# Designing a minibinder for a beta-glucoside operon antiterminator

The target is a beta-glucoside operon antiterminator from Lactiplantibacillus plantarum, possibly just one domain of it.

Target sequence: MALIKKHFDVTLLEDEAGFIAMKFVENSMADSNTDQTLAMTKLINDILNIVKYQLSLTMPDESVSLQRFLVHLRFFAERLTLKRPDQSQGADDDFLFEHLSKQYPRAFACVQKIAVFVKKSTEQTVSVNERIYLIMHIQRMLNENQ

The site is mostly helical, mixing hydrophobic target residues (F75, F95, L96, Y133, M136) with charged and polar ones (R68, H72, D92, H99, R140).

The starting 74-residue binder: MNDDDIVEFLKLFRRYFRKFLHDGKITEEQFDYLDFALDFFYEEIKKLPPGERRRMRRRLRELRRLVRRYRRRA

This is the structural model for those sequences.
Amino acid sequence: MALIKKHFDVTLLEDEAGFIAMKFVENSMADSNTDQTLAMTKLINDILNIVKYQLSLTMPDESVSLQRFLVHLRFFAERLTLKRPDQSQGADDDFLFEHLSKQYPRAFACVQKIAVFVKKSTEQTVSVNERIYLIMHIQRMLNENQ
Amino acid sequence: MNDDDIVEFLKLFRRYFRKFLHDGKITEEQFDYLDFALDFFYEEIKKLPPGERRRMRRRLRELRRLVRRYRRRA
């Protein structure tokens, strides 16, 4: 058991996305219980891996775009792990989402994979407004890498 | 992407941004969202011709001032 846990922990730390997600959640959650911290870290790590491999991005710790994305992902993962309703407060904007999807097809394809993952992992849907935010964050990271 | 696409996009964003401000206050989550969207558009307008870019930059600065004003109304 100890060797399996140690190997599993090392494997997670060797994943750049997993290391970043774990550091960010630990720095952001002073009072959270261990189960929620692990659930949020796993969600953020899995989403970062989808983005990294779908778009072939590097994710340096000093990237401003990555730091901004992590702030968003914390709110997003917190909503999902606590099963809270979407707090964006606005009505869904299908028209704006369609426009973004046509303008930024690589980011759109990535968000579709994230939405499928979220449905499978949490049984929750990603709202149209949440998809809009994801497209914009992912496109900003694409722009930074060019 | 051409300048018409960016202009149309900014019109749509401005309409929905004003809906958030109509309530008279925003949360820290809403502030982060709106502030990020403005940064996103600041970068996107660099693809516009200089005249259009200057006009759009001026509109974005006005919107950012409003977003920051509503953040301080705690």

All structures and effects here are computer predictions, and real binding may differ. Each trial mutates the template, the best binder so far. Residues belong to the binder unless marked as the target's.

## E to V at position 8, F to L at position 36, F to Q at position 40

Problem: Should I worry about these mutations?

Solution: Yes, predicted binding worsens sharply. On helix 1, E8 lies against target H99. On helix 2, F36 fits among target R68, M136, H137 and R140, while F40 meets target Y104, M136 and Q139. The variant has no reliable placement, plausibly because smaller or polar replacements cannot match two broad rings.

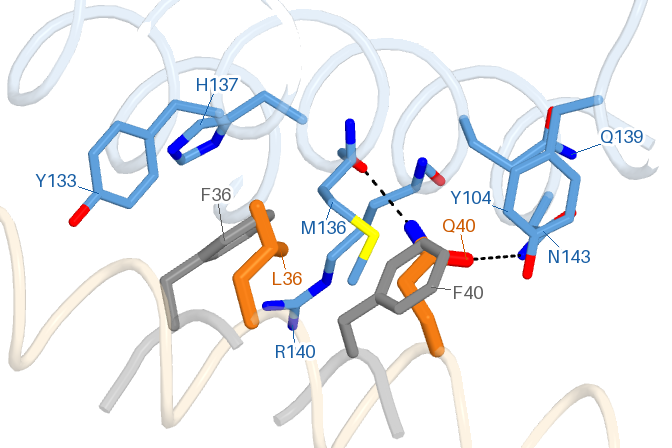
L36 and Q40 replace phenylalanines near target M136 and R140, with old side chains gray, new ones orange and target residues blue. Throughout, dashed lines are the polar contacts of just the one model drawn; the text counts only contacts that most of the models share.

## E to V at position 29, Y to W at position 33, E to L at position 44

Problem: What is the effect on binding?

Solution: Strongly negative, by prediction. Along helix 2, E29 rests on target F75, Y33 on target Y133, and E44 hydrogen-bonds to target Y104 and N143. Leucine's side chain cannot make those bonds, and tryptophan adds bulk, but the variant's placement is too uncertain to assign blame.

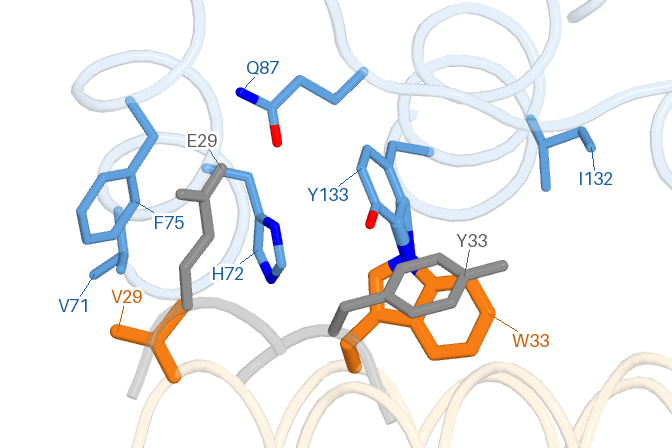
W33 and V29 replace Y33 and E29 near target Y133 and F75.

## Y to D at position 33, F to D at position 36

Problem: Does this pair bind better or worse than the template?

Solution: Much worse, the prediction says, with no dependable binding arrangement. Short, charged aspartates probably cannot cover target Y133 and M136 as the rings do.

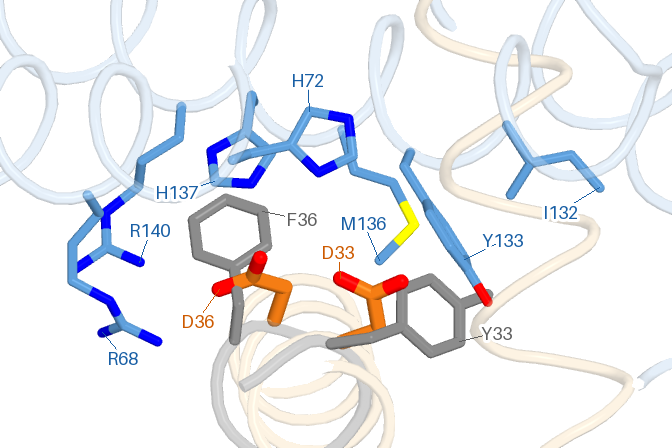
D33 and D36 replace aromatic residues near target Y133 and M136, overlaid on the template's pose.

## F to I at position 20, E to P at position 29

Problem: How would you sum up the binding consequence?

Solution: Essentially none is predicted, so the template stays. On helix 1, F20 grazes target Y133, whereas I20 grazes target G90. P29 keeps the contact with target F75, which apparently needs no charge. Elsewhere, Y33 gains target I132 and Y16 loses target D93.

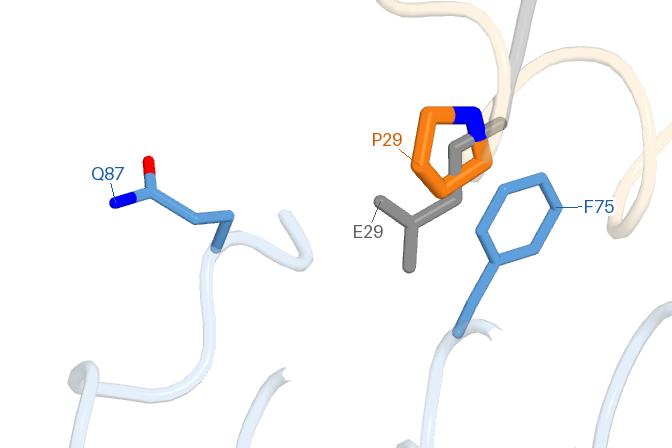
P29 replaces E29 near target F75 and Q87.

## F to R at position 36, F to L at position 40

Problem: Is there cause for concern here?

Solution: Yes, binding is expected to fall steeply, and the model cannot place the binder with confidence. Arginine may be repelled by target R68 and R140, while leucine offers target Y104 and M136 less surface.

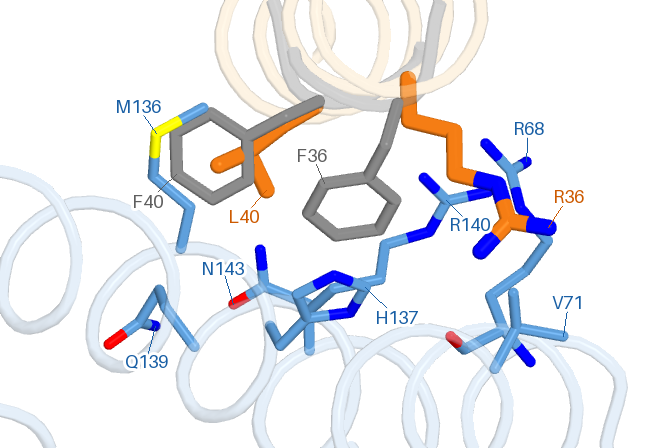
R36 and L40 replace phenylalanines near target R68, M136 and R140, overlaid on the template's pose.

## E to S at position 29, Y to W at position 33, F to D at position 36

Problem: What is the predicted effect?

Solution: Negative. The residues facing target F75, Y133 and M136 all change, and the complex becomes uncertain. Aspartate could complement the target's arginines, but probably sacrifices too much of F36's packing.

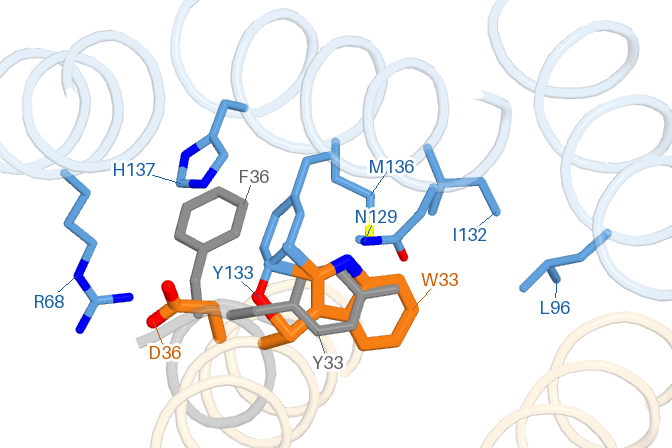
W33 and D36 replace Y33 and F36 near target Y133 and M136.

## L to D at position 12, F to E at position 36

Problem: Does this leave binding better or worse?

Solution: Worse, as modelled. On helix 1, L12 packs against target F95 and L96; D12 instead hydrogen-bonds to target H99. E36 trades F36's whole niche for target Y133. Some neighbors gain contacts, but D5 loses its backbone hydrogen bond to target H99. The acids seem poor substitutes for hydrophobic packing.

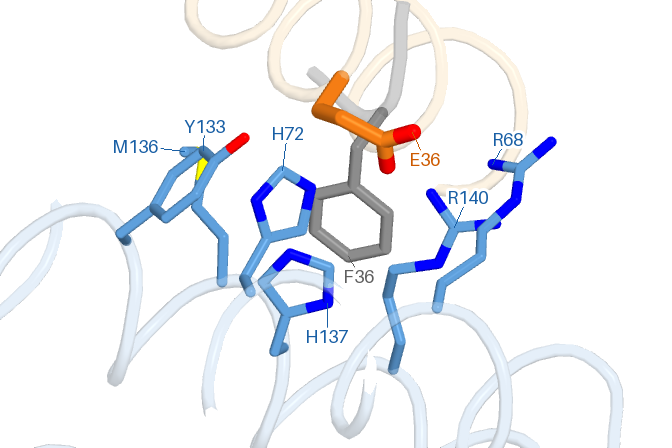
E36 replaces F36 near target Y133, M136 and R140.

## Q to V at position 30, F to I at position 41

Problem: What consequence is predicted for binding?

Solution: A decline, with no trustworthy placement. On helix 2, Q30 only brushes target S88 and Q89, and F41 target M136. Such light contacts do not explain the result.

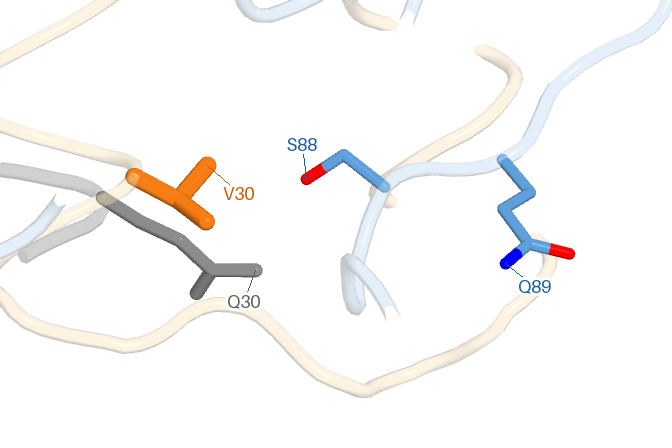
V30 replaces Q30 near target S88 and Q89.

## E to R at position 8, E to D at position 29, D to Y at position 35

Problem: Should this combination worry me?

Solution: Yes, predicted binding worsens. The binder shifts, and R8 meets target F95 where E8 met target H99. D29 loses target F75, while uncharged Y35 forfeits helix 2 residue D35's salt bridge with target R68. M1 and D5 lose contacts too, so the cost may be shared.

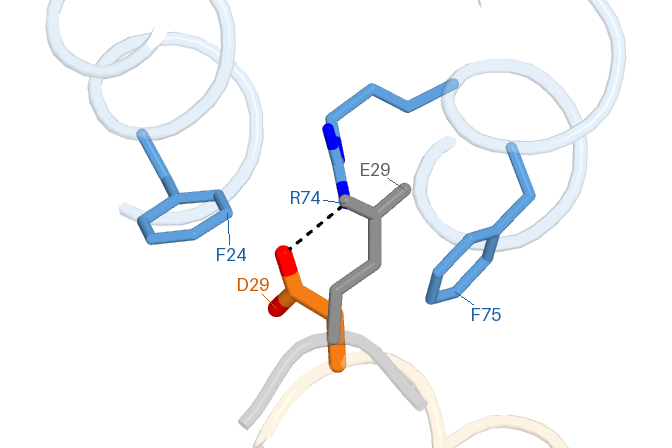
D29 replaces E29 near target R74 and F75, with the old binder overlaid on the new pose.

## L to E at position 12, F to Y at position 40

Problem: What effect is expected on binding?

Solution: A negative one, and the binder's position becomes unclear. Glutamate brings charge to the contact with target F95 and L96, while tyrosine adds a hydroxyl near target Y104 and M136. Either could disturb hydrophobic packing.

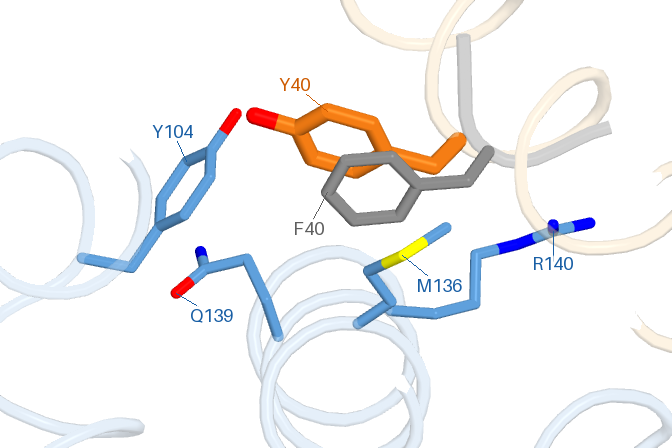
Y40 replaces F40 near target Y104 and M136, overlaid on the template's pose.

## F to L at position 13, E to P at position 29, Y to N at position 33

Problem: Is binding better or worse than the template's?

Solution: Far better, by prediction, and this becomes the template. Helix 1 position 13 has no steady target contact either way, and P29 retains target F75. N33 keeps Y33's contact with target Y133 and adds a hydrogen bond to target H72. A compact, neutral amide may suit this spot, though no mutation is isolated.

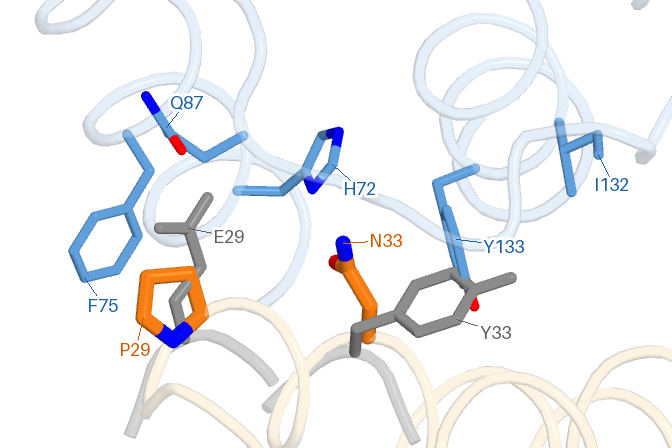
N33 and P29 replace Y33 and E29 near target H72, F75 and Y133.

## L to V at position 12, Q to E at position 30

Problem: What is the modelled binding consequence?

Solution: Improvement. Both mutations join the template. V12 preserves the packing against target F95 and L96 and adds target D92, suggesting that a smaller hydrophobic group fits well. E30, like Q30, only skims target Q87, so its contribution is unclear.

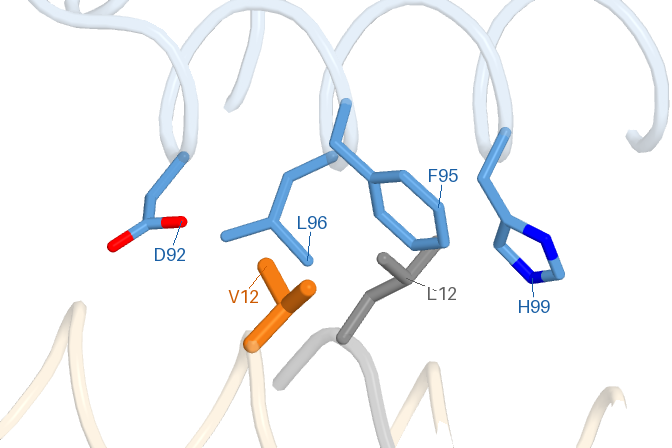
V12 replaces L12 near target D92, F95 and L96.

## L to F at position 13, F to Y at position 36, E to A at position 44

Problem: Need I worry about binding here?

Solution: Yes, a large loss is predicted, without a credible placement. Position 13 regains its ring, Y36 brings a hydroxyl toward target R68, M136 and H137, and alanine removes the group that hydrogen-bonds to target Y104 and N143. Any of these might contribute.

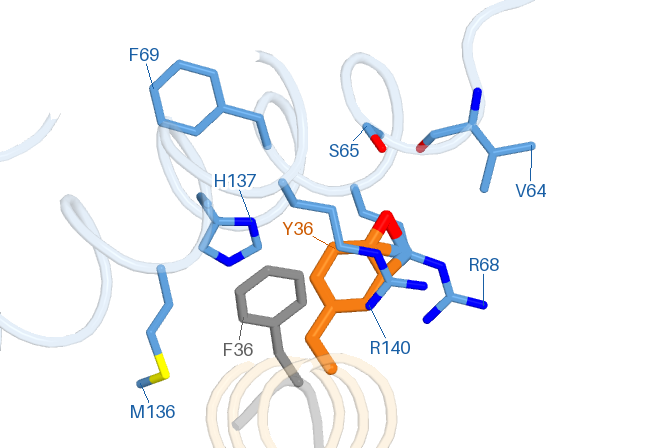
Y36 replaces F36 near target R68, M136 and H137.

## M to I at position 1, F to K at position 36

Problem: What do these mutations do to binding?

Solution: The predicted effect is strongly negative, leaving the complex unresolved. Terminal M1 has no steady target contact in this template, so lysine is the likelier cause, replacing a ring with positive charge beside target R68.

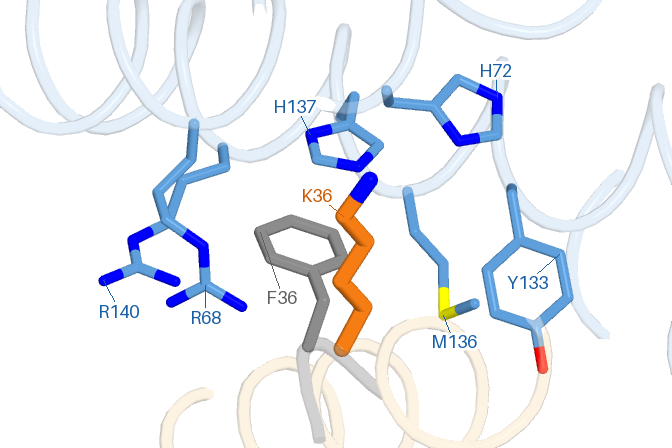
K36 replaces F36 near target R68 and R140, overlaid on the template's pose.

## L to M at position 34, F to L at position 40

Problem: Better or worse than the template?

Solution: Binding is predicted to be much worse, with no convincing arrangement. L34 on helix 2 hardly reaches target Y133, whereas F40 packs against target Y104, M136 and Q139. Losing that ring is the more plausible explanation.

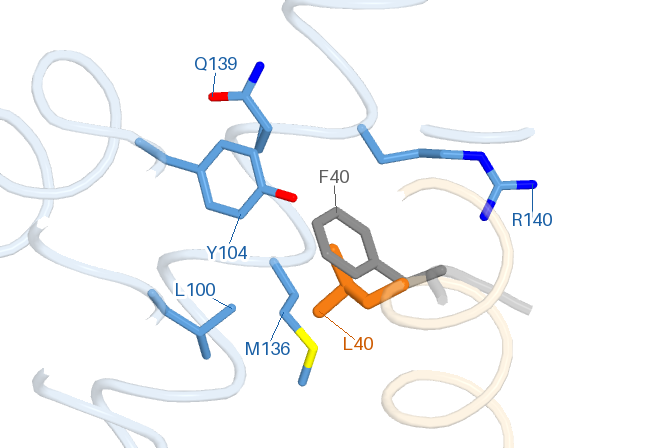
L40 replaces F40 near target Y104 and M136, overlaid on the template's pose.

## L to A at position 13, E to S at position 28

Problem: What is the expected binding consequence?

Solution: A decline. On helix 2, E28 leans on target F75; shorter S28 loses that contact, as does D32. Position 13 still lacks steady target contacts, though alanine might loosen the binder's own packing.

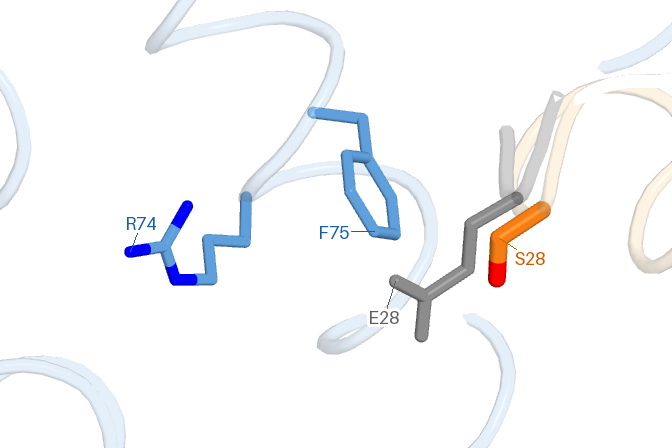
S28 replaces E28 near target R74 and F75.

## E to Y at position 8, F to V at position 41

Problem: Should I worry about this pair?

Solution: No, it should enhance predicted binding, and both mutations are kept. Y8 inherits E8's contact with target F95, perhaps benefiting from ring-to-ring packing. V41 gives up target M136, which F9 picks up while leaving target H99. F20 gains target Q89, and D32 a hydrogen bond to target H72. Neither mutation can be credited alone.

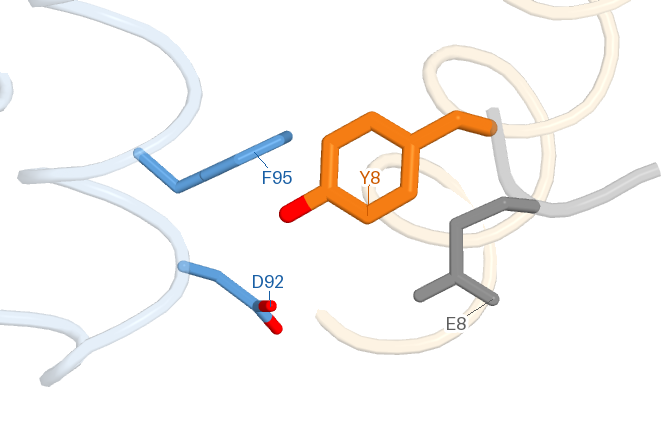
Y8 replaces E8 near target D92 and F95, with the old binder overlaid on the new pose.

## What this target wants

The best design carries Y8, V12, L13, P29, E30, N33 and V41. Its predicted binding is far better than the starting binder's, with a confidently modelled interface.

Final sequence: MNDDDIVYFLKVLRRYFRKFLHDGKITEPEFDNLDFALDFVYEEIKKLPPGERRRMRRRLRELRRLVRRYRRRA

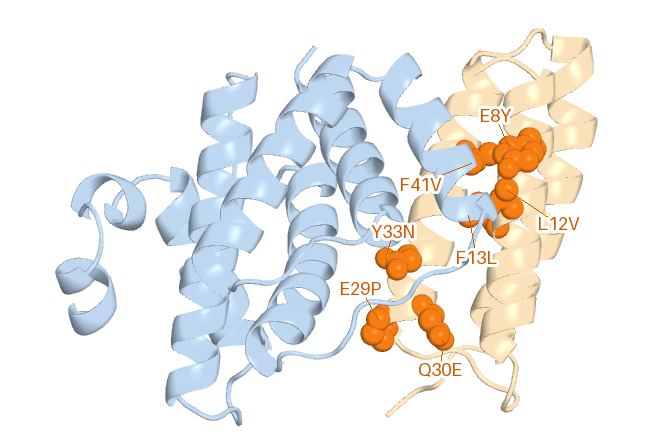
The final complex shows the target in pale blue, the binder in pale orange and mutated side chains as orange spheres.

The predictions favor phenylalanines at positions 36 and 40 around target M136. Every variant replacing either fares worse, though always alongside other mutations. On helix 1, they favor aromatic Y8 against target F95, F9 against target L96 and M136, and a compact hydrophobic residue at position 12.

Around this center, they favor E28 and P29 against target F75, neutral N33 hydrogen-bonding to target H72, and salt bridges from D32 and D35 to target R68 and from R15 to target D92. They argue against charge at positions 12 and 36, tryptophan or aspartate at 33, and shortening the side chain that reaches target F75 from position 28.